The target is a DUF2007 domain-containing protein from Psychrobacter. Its binding site spans a strand, nearby loops and helices, and the binder is a nanobody.

Target sequence: MTDQVDNWHKLARYDTNIQGELHANLLRNNDITVSLQPLSAMPGMNSGIVLWVQDTDLVHAKRILDSIDKDAASLPETDDDNGGTL

Starting nanobody: QVQLQESGGGLVQAGGSLRLSCTTSGFTSSIDALSWFRQAPGEEREFVGAIRWGNGSTYYADSVKGRFTISRDNAKNTFYLQMNSLKTEDTAVYYCAATLSYLTNFAIPEFYDYWGQGTQVTVSS

Folding the sequences together gives this model.
């Protein structure tokens, strides 16, 4: 019989597809099923992407992403932040 | 049911200090990040700073780095913006915003799902 997992949860949002794919691969390497949803923006621009996980994986996935955040305390610098780190 | 409420705005002389508060209520899921934005008349909302709720990491726009500090009090569901060495260009309506999603770019207003109504800060010379 089919067991359906119908509880997907938005885990993360990225302004570049590259960041979304990198984090999706990291989560997949930790046995977490992910889905990527491109935002409806022009192709090839900073279209953004949403990363979804199943509800049962949410806590584990957040811990993984939080550990990356500590290791990369400085986010990529952009010109609109006048050299600040996000 | 979800609410953010700013407080602590007002009139202050240049060089002075002011502390803003943002109280959160009604969230059924954990907030991932809270941010301050500001908007002067006729301008777009500008990122001021953010805190990642789970680990306490803070991030600031260059225009405020070294002058503004974000902190939190989980016991009161409140986070703060301490503003020191205020300049007239800091005059704006200050908004707090929250997201339940992990972000790598905190400066994009469209990534925040919840917003306060704003509090006015006016810095006089």
């Amino acid at each position: 019989m089919t067991d359906q997992v119908d509880n997907w949860h938005k885990l993360a949002r990225y302004d570049t597809n590259i960041q979304g794919e990198l984090h999706a691969n990291l989560l997949r390497n930790n046995d977490i099923t992910v889905s990527l949803q491109p935002l409806s923006a022009m192709p090839g621009m900073n279209s953004g992407i949403v990363l979804w996980v199943q509800d049962t994986d949410l806590v584990h996935a957040k811990r993984i992403l939080d550990s990356i955040d500590k290791d990369a305390a400085s986010l990529p610098e952009t010109d609109d932040d006048n050299g600040g780190t996000l | 049911q979800v609410q953010l409420q700013e407080s602590g705005g007002g009139l202050v002389q240049a060089g002075g200090s002011l502390r803003l508060s943002c109280t959160t209520s009604g969230f059924t899921s954990s907030i991932d990040a809270l941010s301050w934005f500001r908007q002067a008349p006729g301008e777009e909302r500008e990122f001021v700073g953010a805190i990642r709720w789970g680990n306490g990491s803070t991030y600031y726009a260059d225009s405020v780095k070294g002058r503004f500090t974000i902190s939190r009090d989980n016991a009161k569901n409140t986070f703060y913006l301490q503003m020191n060495s205020l300049k007239t260009e800091d005059t704006a309506v200050y908004y707090c915003a929250a997201t339940l999603s992990y972000l790598t770019n905190f400066a994009i207003p469209e990534f925040y799902d919840y917003w306060g109504q704003g509090t006015q800060v006016t810095v006089s010379s």

Residues are numbered sequentially along each chain, not by an antibody scheme. Every structure and every effect on binding here is computed, not measured. Each variant carries one mutation in the incumbent, the best nanobody so far, and is compared with it.

Does phenylalanine 106 to tryptophan, in CDR3, reduce predicted affinity? Yes, it does. Neither ring keeps a steady contact with the target, so the contacts do not explain the loss.

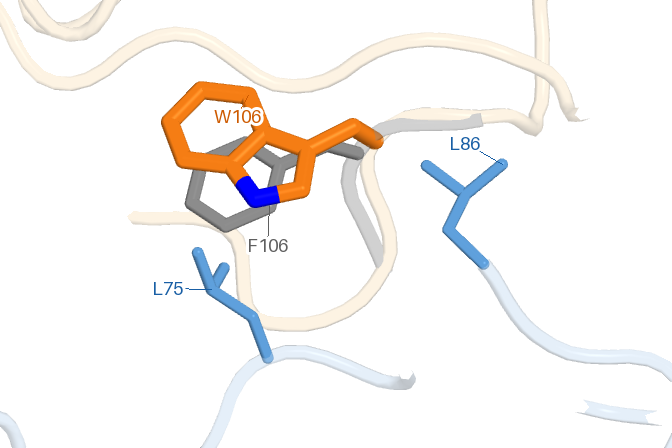
Phenylalanine 106 (gray) to tryptophan (orange), with target Leu75 and Leu86 in blue. Dashes in these pictures mark polar contacts in a single prediction; a bond that most other predictions lack is treated as absent in the text.

Is modelled binding tighter or looser after asparagine 55 to lysine, in CDR2? Neither, really. Asparagine hydrogen-bonds to target Asp69 and rests against Lys70. In a shifted pose, lysine lies against Asp69 and bonds to its backbone, apparently an even trade.

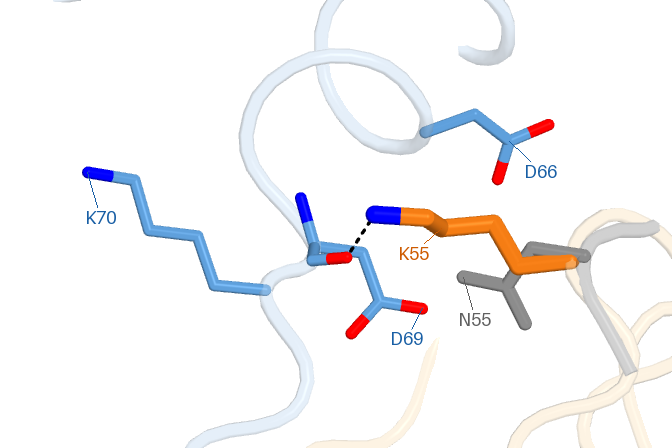
Asparagine 55 to lysine near target Asp66, Asp69 and Lys70, with the old binder overlaid on the new pose.

True or false: the asparagine 55 to histidine variant and the incumbent are predicted to bind about equally? True. Histidine keeps the hydrogen bond to target Asp69 and touches Asp66, Asp69 and Lys70. Binder Asp113 loses its salt bridge to target Arg13, which may offset the broader packing.

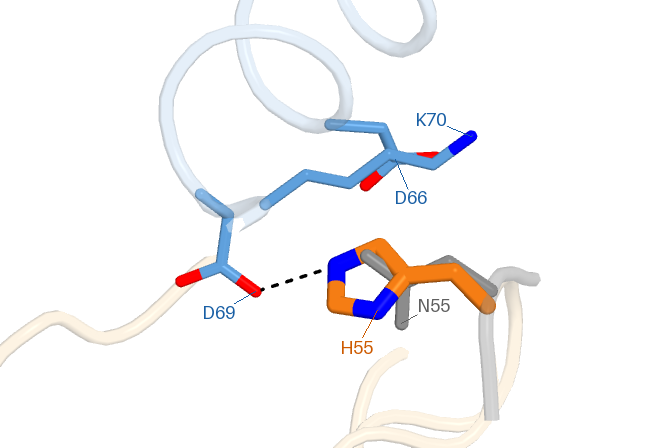
Asparagine 55 to histidine, with target Asp66, Asp69 and Lys70.

What consequence does threonine 104 to aspartate, in CDR3, have for binding? Predicted binding weakens. Threonine sits against target Tyr14 and hydrogen-bonds to Gln19. In a shifted pose, aspartate touches both and bonds to the backbone of target Arg13 and Asp15. It also brings a negative charge close to Asp15, and that repulsion probably outweighs the new bonds.

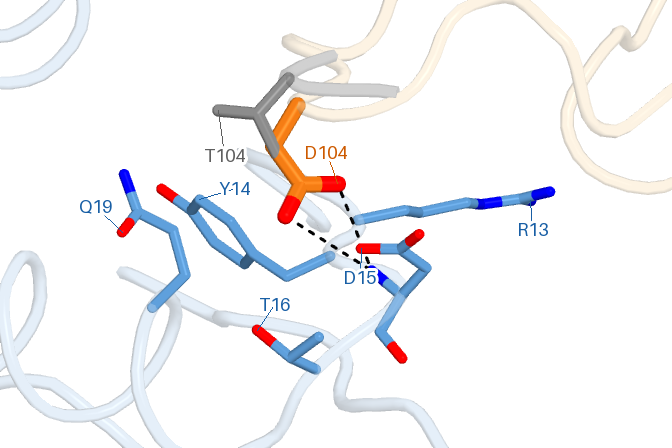
Threonine 104 to aspartate near target Arg13, Tyr14, Asp15 and Gln19, with the old binder overlaid on the new pose.

Would dropping tyrosine 102 to leucine from the panel mean missing a better binder? No, predicted binding declines sharply. This CDR3 tyrosine pairs its backbone with that of target Leu11 and Arg13 and packs against Ala12, His23 and Leu65. With leucine, the complex cannot be modelled reliably, suggesting that a large ring helps anchor the pairing.

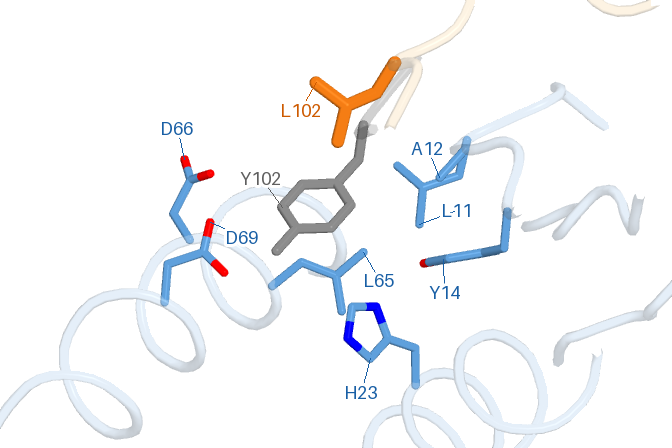
Tyrosine 102 to leucine, with target Leu11, Ala12, His23 and Leu65.

Would phenylalanine 106 to glycine count as affinity-maturing? No, it severely erodes predicted affinity. Phenylalanine has no lasting target contact, yet with glycine the binder has no dependable placement. Since tryptophan also does worse, phenylalanine may be the size that supports the shape of CDR3.

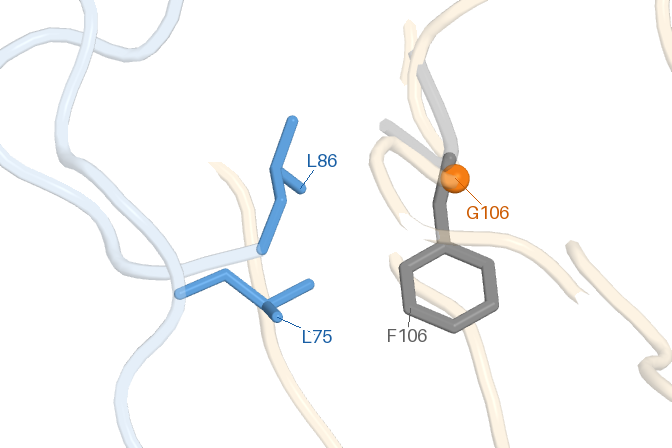
Phenylalanine 106 to glycine, with target Leu75 and Leu86 and the variant overlaid on the earlier pose.

Does tryptophan 53 to alanine, in CDR2, lower computed affinity? No, it leaves it about as it is. The pose moves, but neither residue engages the target consistently, so this ring appears dispensable. The starting design remains the incumbent.

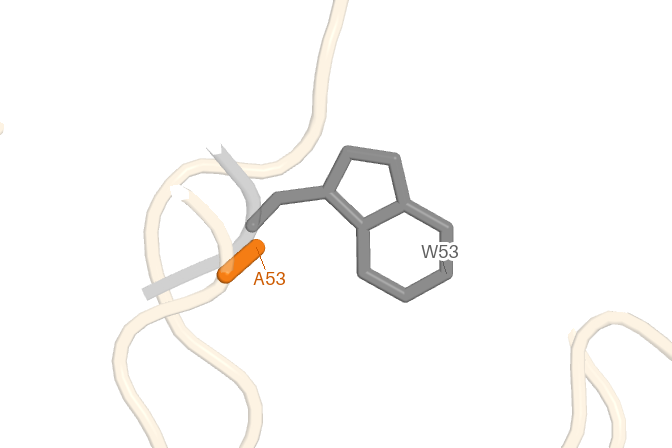
Tryptophan 53 to alanine, with no target residue near enough to draw.

Tighter or looser binding after serine 57 to asparagine, in CDR2? Tighter, by prediction, and this variant becomes the incumbent. Serine only grazes target Asp69, whereas the longer asparagine hydrogen-bonds to it. The pose shifts and binder Asp113 loses its salt bridge to target Arg13, but the new bond seems to be worth more.

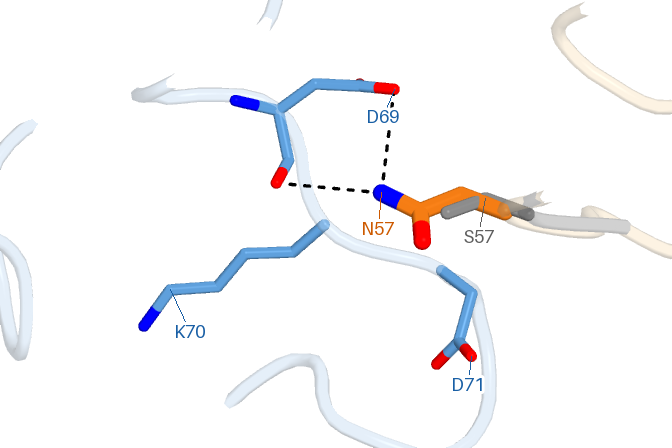
Serine 57 to asparagine, with target Asp69, Lys70 and Asp71.

True or false: tyrosine 59 to leucine, in CDR2, leaves binding about equal to the incumbent's? False; the variant is predicted to bind worse. Tyrosine hydrogen-bonds to target Asp69 and touches Asp71, while leucine, lacking a hydroxyl, meets target Leu75 in an altered pose. Binder Tyr102 also loses a hydrogen bond to the backbone of target Leu65, and both missing bonds may contribute.

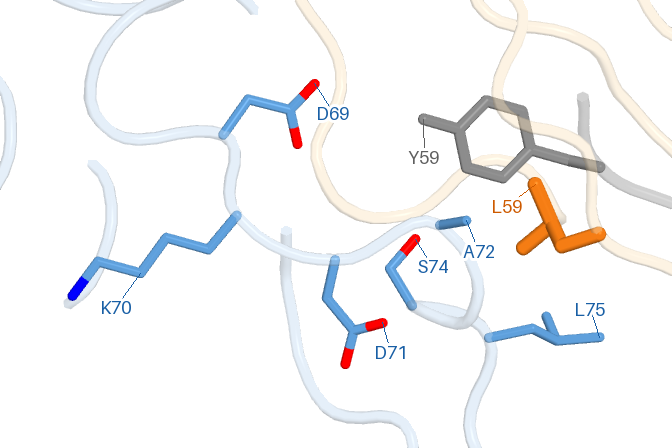
Tyrosine 59 to leucine, with target Asp69, Asp71 and Leu75.

What does asparagine 57 to glutamate do to binding? Modelled binding becomes weaker. The hydrogen bond to target Asp69 disappears and glutamate finds no stable partner, plausibly because an acid cannot replace a donor beside another acid. As the pose shifts, binder Tyr102 gains contact with Asp69 but loses its bond to target Leu65. The salt bridge from binder Asp113 to target Arg13 returns without rescuing the variant.

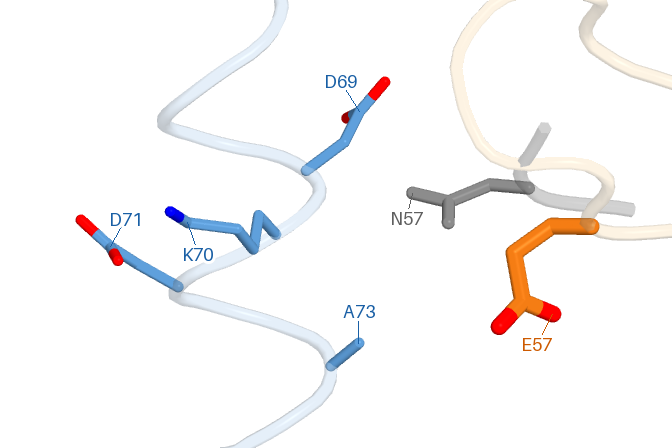
Asparagine 57 to glutamate, with target Asp69, Lys70, Asp71 and Ala73.

Would leaving out asparagine 55 to threonine mean missing a better binder? Yes, it is predicted to bind better and is carried forward. Both residues hydrogen-bond to target Asp69, but threonine, in an adjusted pose, also packs against Asp66 and Asp69. Histidine makes similar contacts without benefit in the earlier background, so threonine's compact, branched shape or the presence of binder Asn57 may matter.

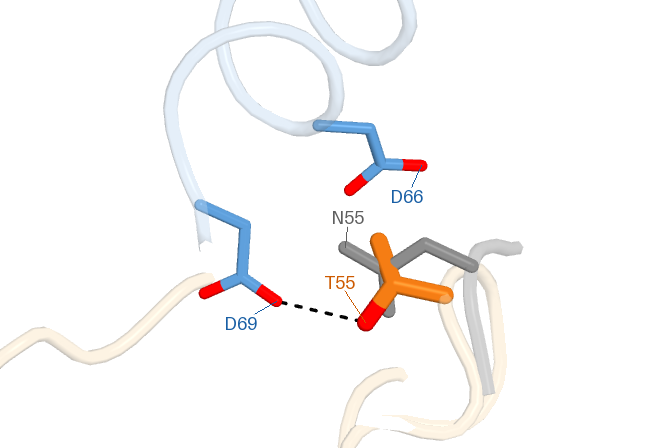
Asparagine 55 to threonine, with target Asp66 and Asp69.

Is threonine 104 to methionine an affinity-maturing mutation? No, computed affinity falls. Methionine keeps the contacts with target Tyr14 and Gln19 and adds His23, but the pose moves and binder Tyr102 loses its bond to the backbone of target Leu65. The longer side chain may gain contact at the expense of its neighbour's fit.

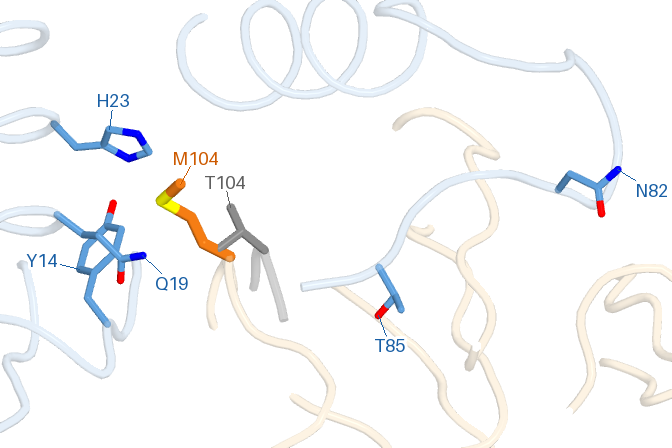
Threonine 104 to methionine, with target Tyr14, Gln19 and His23.

Does isoleucine 108 to alanine, in CDR3, reduce predicted affinity? Yes, it reduces it. Isoleucine leans on target Asp15, and alanine holds no steady contact, presumably because it is too short. Even a charged residue offers a surface to pack against.

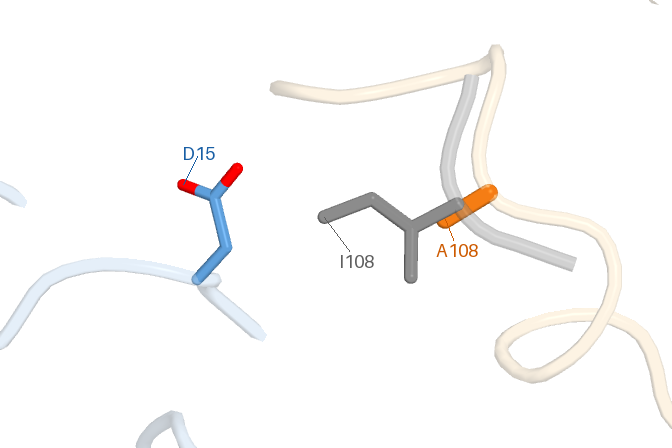
Isoleucine 108 to alanine, with target Asp15.

Is binding expected to be tighter or looser after serine 101 to leucine, in CDR3? Tighter, and this variant takes over as incumbent. Serine touches only target Ala12, while leucine extends along Lys10, Leu11 and Ala12, and binder Ile108 gains contact with target Asn46. Covering more of the strand with a nonpolar side chain probably accounts for the gain.

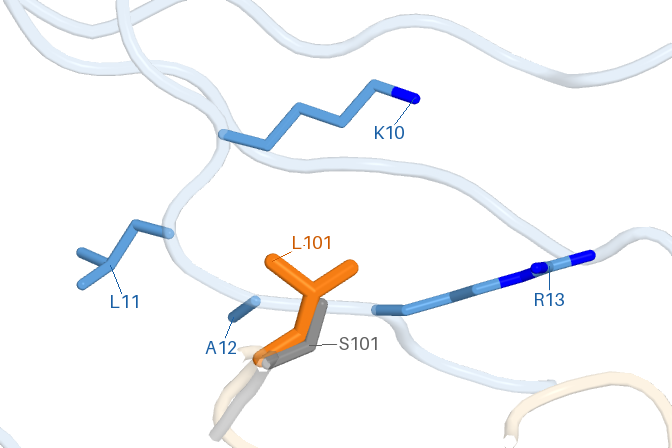
Serine 101 to leucine, with target Lys10, Leu11, Ala12 and Arg13.

True or false: the phenylalanine 111 to serine variant binds about as well as the incumbent? False; its modelled binding is worse. This CDR3 ring spreads over target Arg13, Tyr14, Asp15 and Asn46, whereas serine merely brushes Arg13. In the shifted pose, binder Ile108 leaves target Asn46 and binder Thr104 gains a hydrogen bond to target Gln19, apparently too little to replace the lost packing.

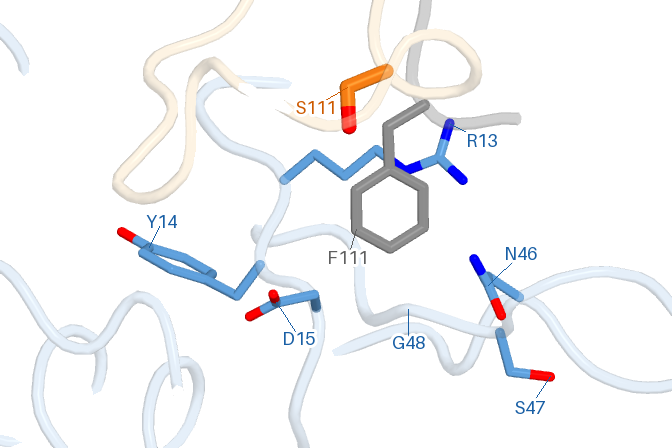
Phenylalanine 111 to serine, with target Arg13, Tyr14, Asp15 and Asn46.

What consequence does tyrosine 102 to tryptophan have for predicted binding? Essentially none, so tyrosine stays. Tryptophan preserves the backbone pairing and the packing with target Ala12 and Leu65. As the pose shifts, it exchanges the hydrogen bond to Leu65 for one to target Asp66 and adds contact with His23 and Asp69, while binder Ile108 loses target Asn46. Set beside the leucine result, this suggests that either large aromatic serves.

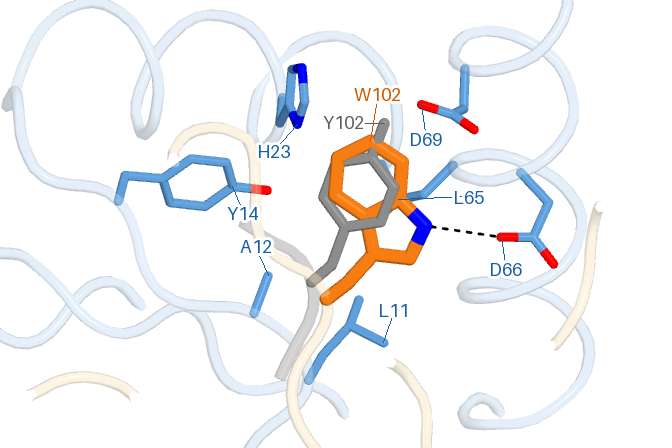
Tyrosine 102 to tryptophan, with target Ala12, His23, Leu65, Asp66 and Asp69.

Would setting aside glutamate 110 to glutamine, in CDR3, mean missing a better binder? No, it is predicted to bind about the same. Glutamate only skims target Arg13, Gly44 and Asn46, and glutamine is similarly marginal at Arg13 and Asn46. The charge seems to matter little here.

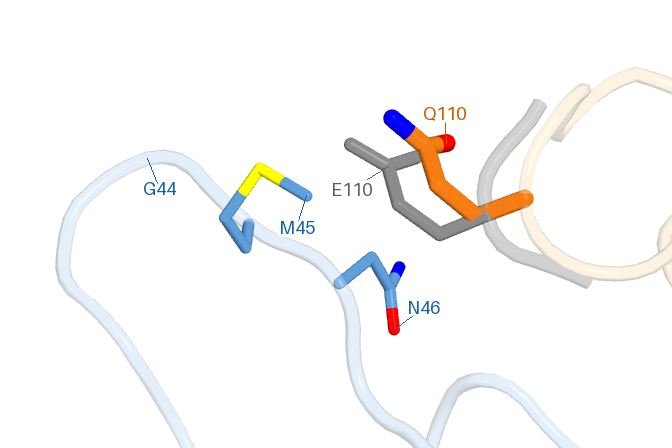
Glutamate 110 to glutamine, with target Gly44, Met45 and Asn46.

Would leucine 103 to aspartate, in CDR3, be considered affinity-maturing? No, predicted affinity drops steeply. Leucine packs against target Arg13, while aspartate scarcely reaches Arg13 or Tyr14 and forms no salt bridge despite its charge. Binder Leu101, Tyr102 and Phe111 gain strand contacts, but binder Asn105 and Ile108 lose packing with target Asp15 and Asn46, respectively. The arginine's long side chain likely serves here as a packing surface.

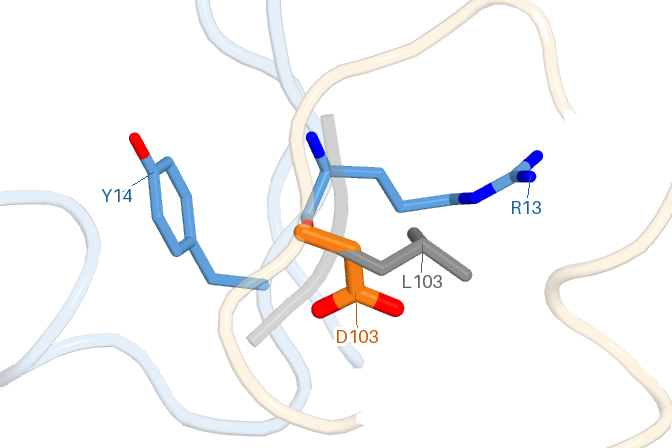
Leucine 103 to aspartate, with target Arg13 and Tyr14.

Does leucine 101 to phenylalanine reduce computed affinity? Yes, it does. The ring keeps target Lys10 and Ala12 and reaches Asp3 and Arg13, but gives up Leu11, and binder Ile108 loses target Asn46. With serine also inferior, a medium-sized aliphatic side chain appears to fit best.

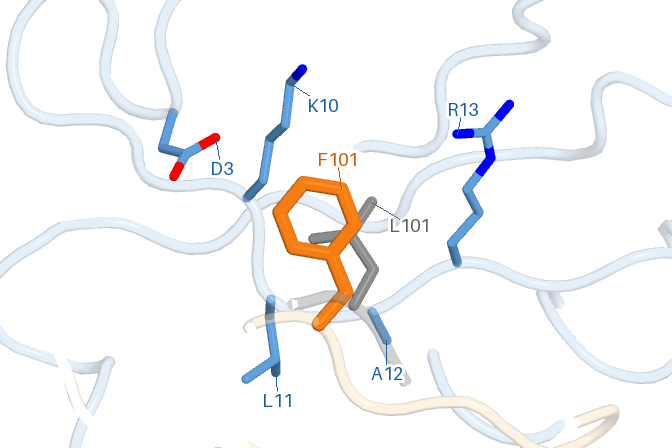
Leucine 101 to phenylalanine, with target Asp3, Lys10, Leu11, Ala12 and Arg13.

The best design overall combines serine 57 to asparagine, asparagine 55 to threonine and serine 101 to leucine. It is predicted to bind far better than the start, and its interface is modelled with confidence.

Final nanobody: QVQLQESGGGLVQAGGSLRLSCTTSGFTSSIDALSWFRQAPGEEREFVGAIRWGTGNTYYADSVKGRFTISRDNAKNTFYLQMNSLKTEDTAVYYCAATLLYLTNFAIPEFYDYWGQGTQVTVSS

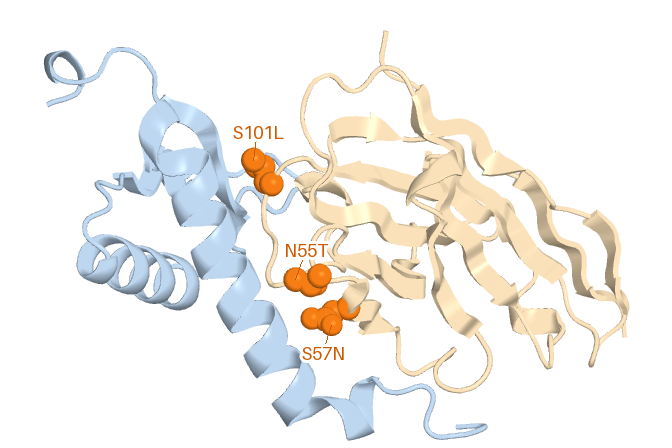
The final complex, with the target pale blue, the binder pale orange and the side chains that differ from the start as orange spheres.

The predictions favor a binder that lays CDR3 along the target's strand and surrounds target Asp69 with hydrogen-bond donors from CDR2. In CDR3, that means tyrosine or tryptophan at 102, where the backbones pair, leucines at 101 and 103, a small neutral threonine at 104, and the nonpolar bulk of Ile108 and Phe111 near target Asp15 and Asn46. Binder Phe106 is worth keeping despite its lack of steady contact. In CDR2, the favored residues are Thr55, Asn57 and Tyr59. Binder Arg52 forms a salt bridge with target Asp69 and binder Asn105 hydrogen-bonds to target Asp15, though no variant tests either.

Binder positions 53 and 110 tolerate the mutations tried. The predictions disfavor acidic side chains at 57, 103 and 104, smaller ones at 59, 102, 106, 108 and 111, and added bulk beyond leucine at 101, threonine at 104 or phenylalanine at 106.